Minibinder variants against an alphaproteobacterial DUF2849 protein

The target was a DUF2849 domain-containing protein from Alphaproteobacteria.

Target sequence: MPAKSVTANRLSDGTVVYLTPGGGWSEYVREADWREDKEEQQALLERGEADVARSIVLDAYLIDVAIGEDGTPWPTRNREVIRSLGPTTRLDLGKQAELEG

Starting binder sequence: QPPFTEEAMKEIFREVARIIKTMTKEEAYEKFAELFSKYGLTFEVYEENGEAVEIEFTDKNGKKYSLGFAGSFKGNQ

Backbone model:
Amino acid sequence: MPAKSVTANRLSDGTVVYLTPGGGWSEYVREADWREDKEEQQALLERGEADVARSIVLDAYLIDVAIGEDGTPWPTRNREVIRSLGPTTRLDLGKQAELEG
Amino acid sequence: QPPFTEEAMKEIFREVARIIKTMTKEEAYEKFAELFSKYGLTFEVYEENGEAVEIEFTDKNGKKYSLGFAGSFKGNQ
Repeated sequence: MPAKSVTANRLSDGTVVYLTPGGGWSEYVREADWREDKEEQQALLERGEADVARSIVLDAYLIDVAIGEDGTPWPTRNREVIRSLGPTTRLDLGKQAELEG
Repeated sequence: QPPFTEEAMKEIFREVARIIKTMTKEEAYEKFAELFSKYGLTFEVYEENGEAVEIEFTDKNGKKYSLGFAGSFKGNQ
């Protein structure tokens, strides 16, 4: 059953963010809320779109995620992996730069 | 030149996202040049696999801002 999460860009700094169970936005996809049920996925999207209307984020949309053994979501499409970590050709950009030791 | 405020930054992000979604790369560069020069900003465009475009821009103090991978240009498939 395909799980989905909601992603957007935060307007205050342009950062890729993910809608969380608490209703706020996290920079880390592992903190994203996710649902397998189609109606619940639509409800998640509507929560994200409400924040678009409030000028908190822009371009809210659903993405496919796989759920790891620890219960955390991971993007399955290459474009969404890039959004969650940063470009594969520029390791000094994106969240991957923050996590690189 | 207008001040570079938080409200200006939000409008810049919205406009950049609109440009990426609606214009060719050539048209977009003209609009980016107009937009960013208005606020004294410099910019770089980054693409991955023709599917993801990030705009990084830098203010006069050297602080960097980015709109992460908001889409791809029209006709860039």

All structures and binding effects described here were computed, not measured.

Trial 1 modified the binder through R14L, and its predicted affinity rose. In helix 1, R14 had rested against target L11 and hydrogen-bonded to target S55, whereas leucine found no lasting partner. Binder E6 and M9 picked up target L11, and M9 also reached target D13, while binder F13 left target D13 and G14 and binder K21 lost its salt bridge to target D59. These shifts did not clearly explain the gain. The variant became the template, the best design so far and the base for further mutations.

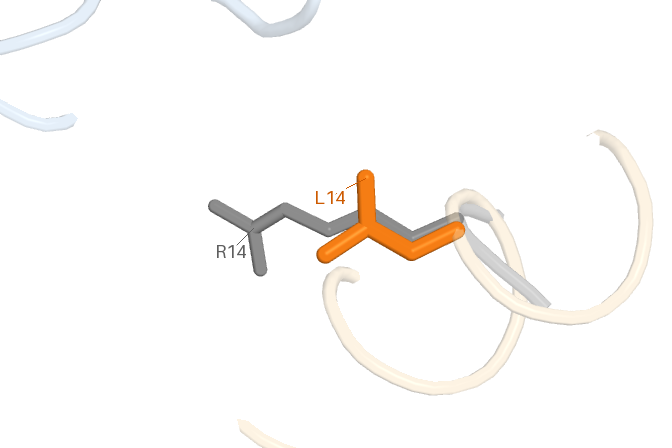
R14L, with the old binder laid onto the new pose, the old side chain gray and the new one orange; target residues, blue in close-ups, are too distant to be drawn here. The close-ups each come from a single predicted structure, whose polar contacts are dashed; the description keeps to bonds found in a majority of the models.

With F13S+F69Y present in trial 2, the binder's modelled hold loosened greatly. In the template, F13 of helix 1 lay against target N9, L58 and D59, while F69 of strand 3 only grazed target R83. The variant could not be placed reliably on the target. Losing the ring at position 13 was a plausible cause, but its effect was not separated from that of F69Y.

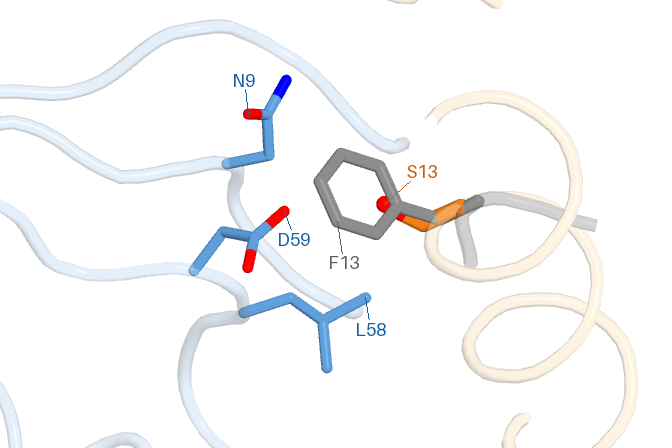
F13S, shown with target N9, L58 and D59.

Trial 3 tested M9Y, which was predicted to come out far behind the template. M9 in helix 1 had fitted against target L11, D13 and G14, and with tyrosine no dependable binding arrangement emerged. A flexible methionine can follow the contour of a loop, and the wider, rigid ring may have been unable to do so.

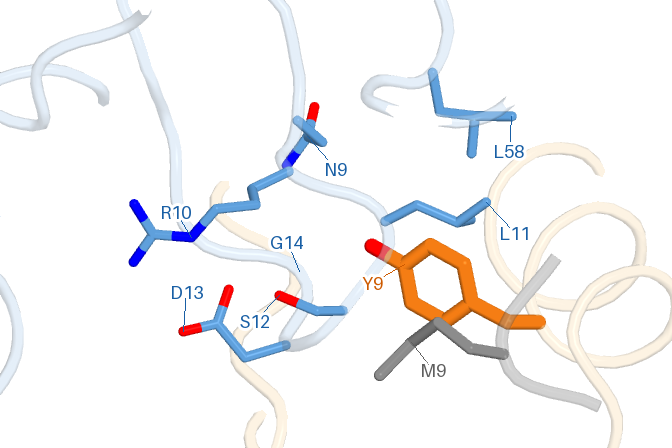
M9Y, shown with target N9 through G14 and L58.

Trial 4 introduced F13Y+L67F, and computed affinity held about steady. Binder Y13 kept the ring's contacts with target N9, L58 and D59 and added a hydrogen bond to D59. In strand 3, L67 had touched target G14, and phenylalanine extended to target N9 and L58 as well. The extra contacts brought no clear net benefit, so the template was unchanged.

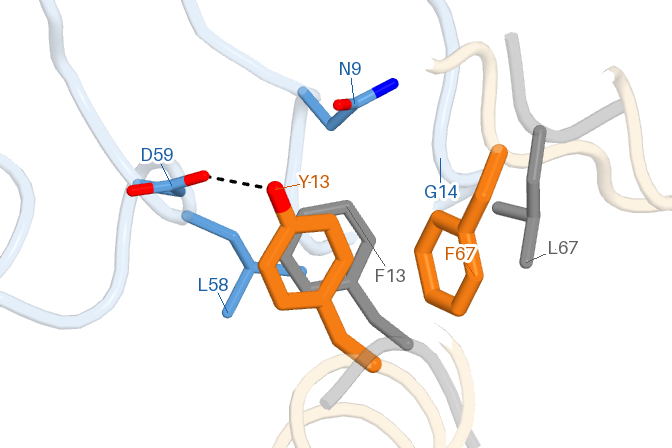
F13Y+L67F beside target N9, G14, L58 and D59.

When L67F+F69E was present in trial 5, the predicted hold became much looser. These strand 3 mutations replaced a leucine lying on target G14 and a phenylalanine just brushing target R83, and left no trustworthy model of the complex. Since L67F had been tolerated alongside F13Y, suspicion fell on F69E. A charge in place of that ring might have disturbed the binder's own packing.

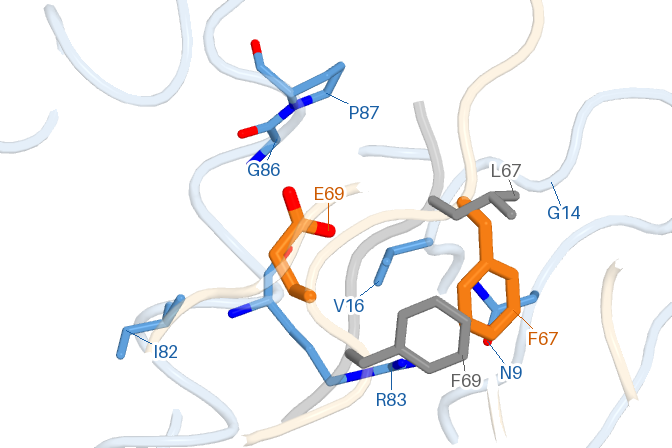
L67F+F69E with target N9, G14, V16, I82, R83, G86 and P87.

Tested in trial 6, F13Y+E54F came out far ahead of the template in the predictions. In strand 2, E54 had scarcely reached target G86 and P87, whereas phenylalanine settled against target I82, R83, G86 and P87. Binder Y13 again hydrogen-bonded to target D59, and binder E48 gained contact with target P87. Glycine and proline at the end of a helix offer a surface better suited to a flat, nonpolar ring than to a carboxylate. That chemistry and the level result of trial 4 suggested a larger role for E54F, though it was not tested alone. Both mutations entered the template.

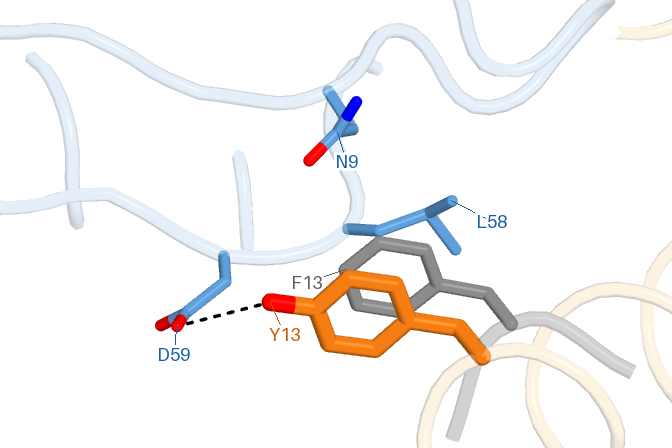
F13Y beside target N9, L58 and D59.

Trial 7 altered the new template through F54Y+G68N, and predicted affinity fell sharply. Tyrosine at 54 kept target P87 and reached target L93, but gave up I82, R83 and G86. In strand 3, G68 had hydrogen-bonded to target R83 through its backbone. Asparagine preserved that bond, leaned on R83 and also bonded to its backbone. Either the added hydroxyl or the new side chain at 68 could have displaced the ring.

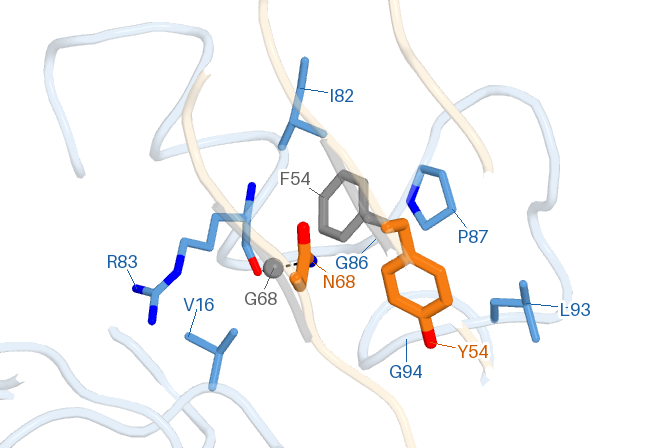
F54Y+G68N among target V16, I82, R83, G86, P87, L93 and G94.

With Y46M+F54W in trial 8, the computed hold slackened considerably. Y46 in strand 1 had lain against target P87 and R90 and hydrogen-bonded to R90. Methionine touched target R90 and L93, but lost P87 and the hydrogen bond. Tryptophan at 54 retained target R83, G86 and P87 but, despite its size, missed I82. The losses at either position could have contributed.

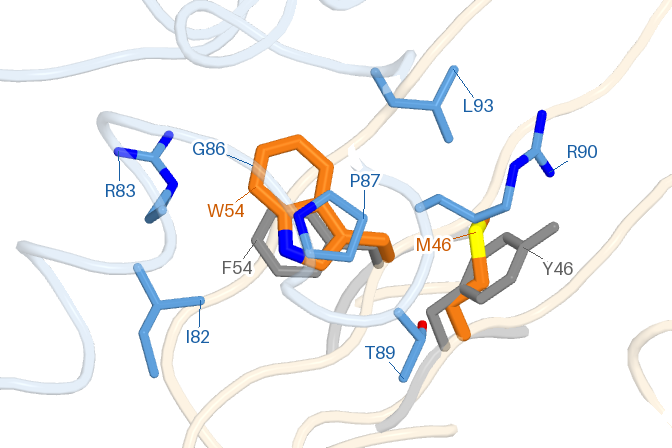
Y46M+F54W with target I82, R83, G86, P87, T89, R90 and L93.

Trial 9 tested Y65F+S66A, and the predictions put it behind the template. In strand 3, Y65 had touched target D13, and phenylalanine touched both D13 and S12. Binder S66 had formed backbone-to-backbone hydrogen bonds with target D13 and T15, of which alanine kept only the link to D13. Side chains can influence how a strand lies, so weaker backbone pairing was a possible explanation, attributable to neither mutation alone.

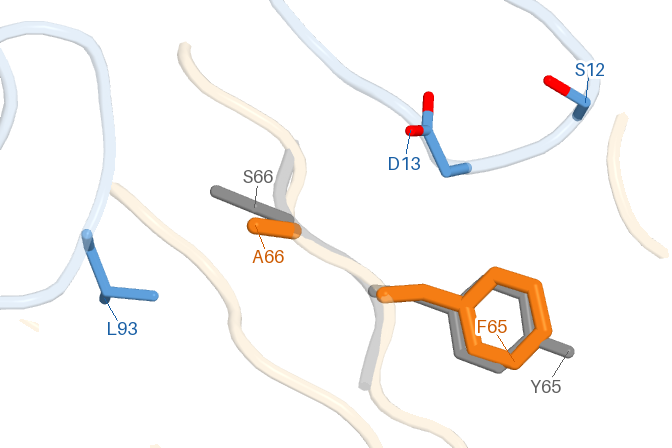
Y65F+S66A near target S12, D13 and L93.

In trial 10 the binder was changed by E48T+A70D, and its modelled affinity declined. E48 in strand 1 had contacted target I82, P87 and T88, hydrogen-bonding to both the backbone and the side chain of T88. The shorter threonine lost P87 and the bond to the side chain. In strand 3, aspartate stayed against target R79 and E80 as A70 had, but put a negative charge near E80. Reduced reach and charge repulsion were both plausible costs.

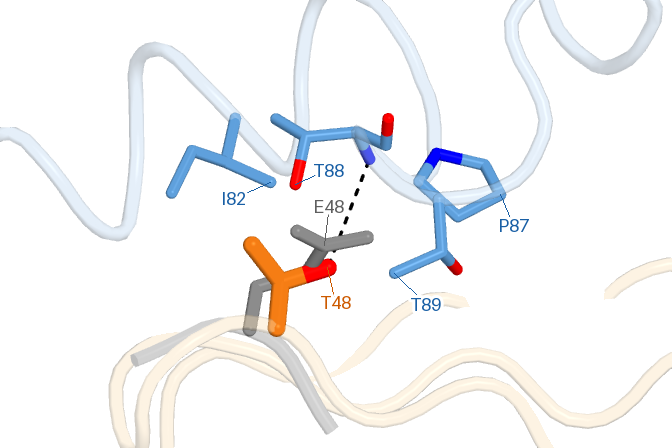
E48T beside target I82, P87, T88 and T89.

Once A70V was in place in trial 11, the binder's predicted grip loosened. Valine kept alanine's contacts with target R79 and E80 and added R83, while binder L67 lost touch with target N9. The branched side chain may have propped strand 3 away from its preferred position, so that a local gain in contact cost some fit elsewhere.

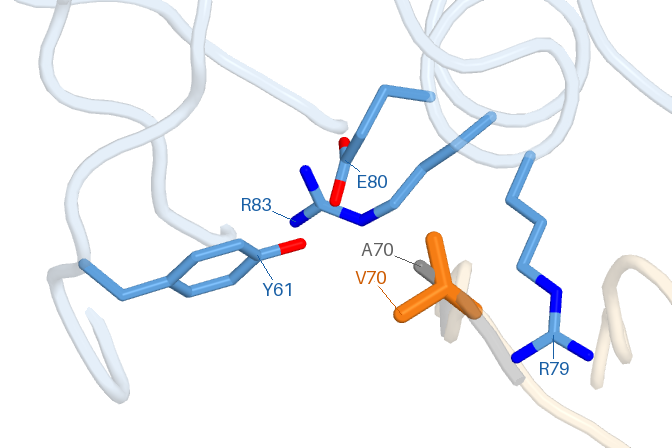
A70V with target Y61, R79, E80 and R83.

E56I, tested in trial 12, was computed to trail the template. E56 in strand 2 had only skimmed target L93, and isoleucine made fuller contact with it. In helix 1, however, K10 lost target L11 and its hydrogen bond to target S55, and M9 moved from target L58 to L11, D13 and G14. The local packing did not explain the decline, though removing an acid near target R90 may have mattered.

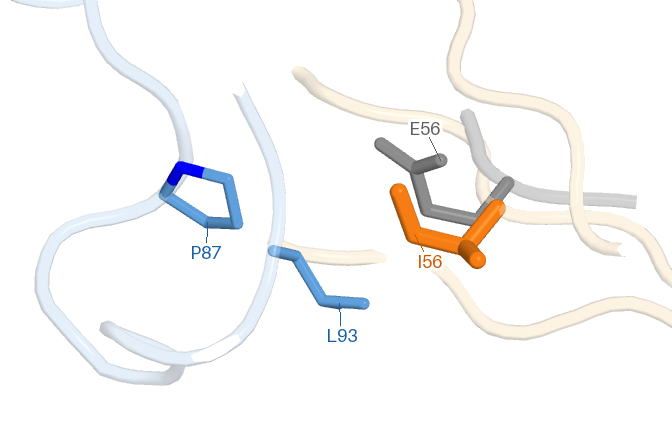
E56I near target P87 and L93.

Trial 13 modified the binder through E44Y+G68L, and expected affinity dropped steeply. In strand 1, tyrosine replaced the salt bridge from E44 to target R90 with a hydrogen bond. Leucine at 68 kept the backbone bond to target R83 and pressed against target I82 and R83, while binder F54 lost R83 and G86 and binder E48 lost I82. As in trial 7, a side chain at 68 coincided with a less well seated ring at 54. This suggested crowding, although the lost salt bridge could also have counted.

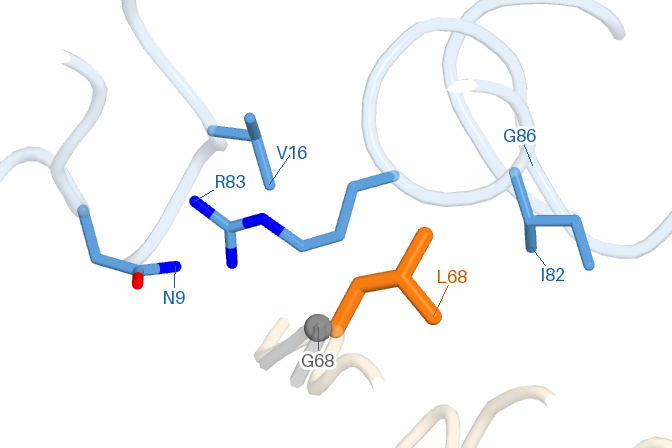
G68L among target N9, V16, I82, R83 and G86.

With G68D alone in trial 14, the modelled hold weakened drastically. Glycine had allowed a backbone hydrogen bond to target R83, but the aspartate variant had no reliable placement. An acid might have seemed a good partner for that arginine. Taken with the asparagine and leucine variants, however, the result implied too little room for a side chain, whatever its chemistry.

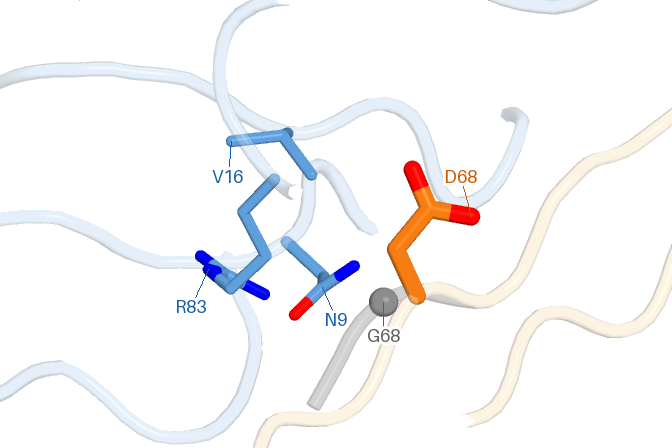
G68D with target N9, V16 and R83.

Trial 15 tested A70Y, which finished far behind the template in predicted binding. Alanine had sat against target R79 and E80, and with tyrosine the structure of the complex became uncertain. Valine had already carried a cost here and the much larger ring carried a greater one, consistent with a tight space against the target helix.

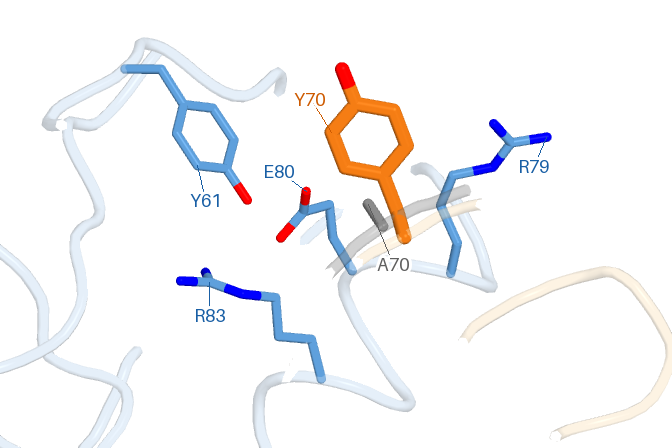
A70Y with target Y61, R79, E80 and R83.

Trial 16 brought L14R+A17K into helix 1, and computed affinity rose. A17 had made no lasting contact with the target, whereas lysine reached far enough to form a salt bridge with target D59. Neither leucine nor the restored arginine at 14 had a steady partner. Elsewhere, binder K10 gained target L58 and binder E56 formed a salt bridge with target R90. The charge pair at 17 was the most direct explanation, but the mutations were not separated. Both were carried into the template.

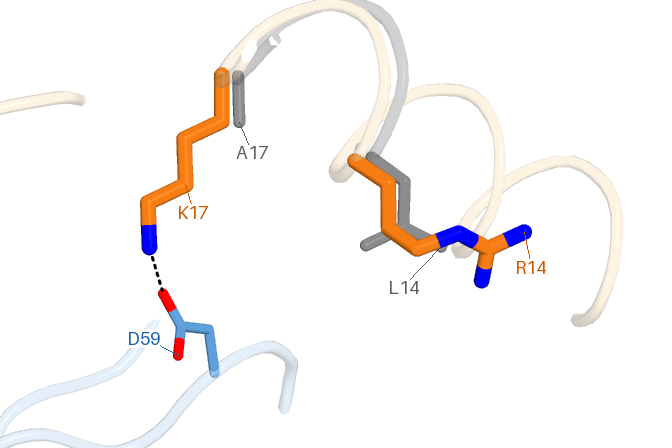
L14R+A17K, shown with target D59.

With F54M present in trial 17, the predicted hold was looser than that of the updated template. Phenylalanine had spanned target I82, R83, G86 and P87, and methionine kept only P87. Binder E48 also lost target P87, and binder K63 lost its hydrogen bond to the backbone of target S12. This single mutation suggested that the site favored the breadth of the ring, beyond hydrophobicity alone.

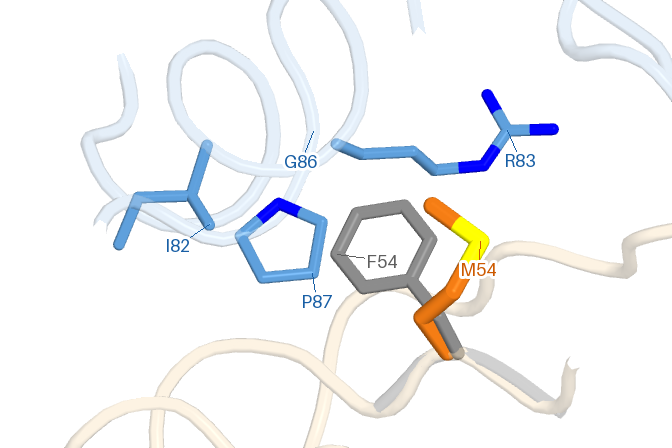
F54M beside target I82, R83, G86 and P87.

When F54L+F69R was tested in trial 18, it was predicted to fall far short of the template. Leucine at 54 only grazed target G86 and P87, giving up the ring's broad contact. Arginine at 69 brushed target R83, as phenylalanine had, and came near target D59 without forming a salt bridge. Poor coverage at 54 echoed the methionine result, and replacing F69 may have added to the cost.

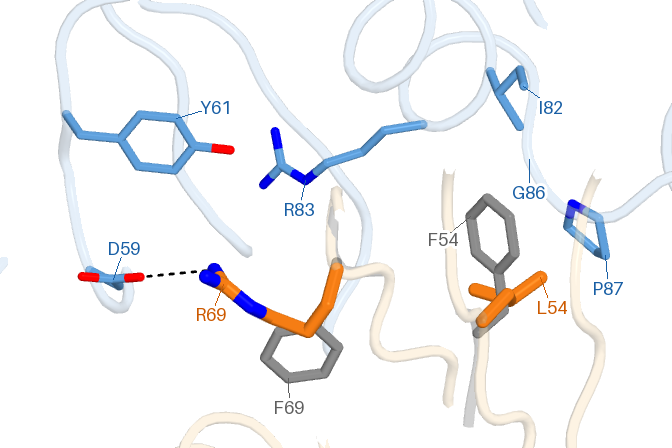
F54L+F69R with target D59, Y61, I82, R83, G86 and P87.

Trial 19 modified the binder through Y13S, and its predicted affinity fell. Tyrosine had covered target N9, L58 and D59 and hydrogen-bonded to D59, while serine hardly reached L58. Binder Y46 also lost its packing against target R90. Serine retained a hydroxyl, but was apparently too short to deliver it to D59 or to fill the space left by the ring.

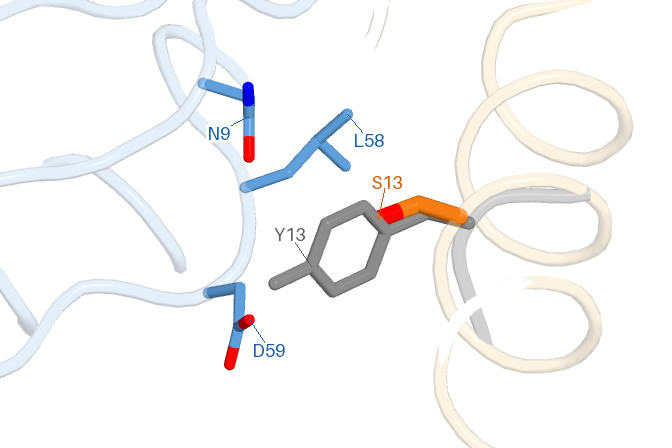
Y13S beside target N9, L58 and D59.

The best design overall was the template from trial 16, which ranked far above the starting binder in predicted binding and had a confidently modelled interface. It differed from the start by F13Y+A17K+E54F, position 14 having returned to arginine.

Final binder sequence: QPPFTEEAMKEIYREVKRIIKTMTKEEAYEKFAELFSKYGLTFEVYEENGEAVFIEFTDKNGKKYSLGFAGSFKGNQ

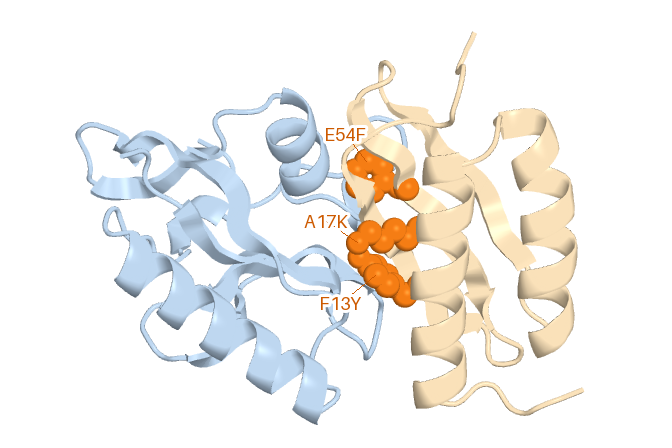
The final complex, with the target pale blue, the binder pale orange and the side chains that differ from the start as orange spheres.

Overall, the predictions favored a binder with aromatic rings on two target patches. At binder position 54, phenylalanine covered target I82, R83, G86 and P87. Methionine did worse there, as did leucine, tyrosine and tryptophan in combination with other mutations. At binder position 13, a ring suited target N9, L58 and D59, with tyrosine able to hydrogen-bond to D59 and a lysine at 17 pairing with the same acid. A flexible methionine was preferred to tyrosine at binder position 9. On the less direct evidence of paired mutations, the predictions also favored binder E44 and Y46 near target R90, the long polar E48 at target T88, and Y65 and S66 along the target loop around D13. Glutamate was preferred to isoleucine at binder position 56.

The main things to avoid in these models were a side chain in place of binder G68 and anything larger than alanine at 70, where strand 3 ran close to the target helix. Every variant that replaced binder F69 also fared much worse despite that residue's slight contact with the target, although each carried a second mutation. Added contacts were often not enough, and the favored designs kept the ring at 54 fully seated and strand 3 close against the target.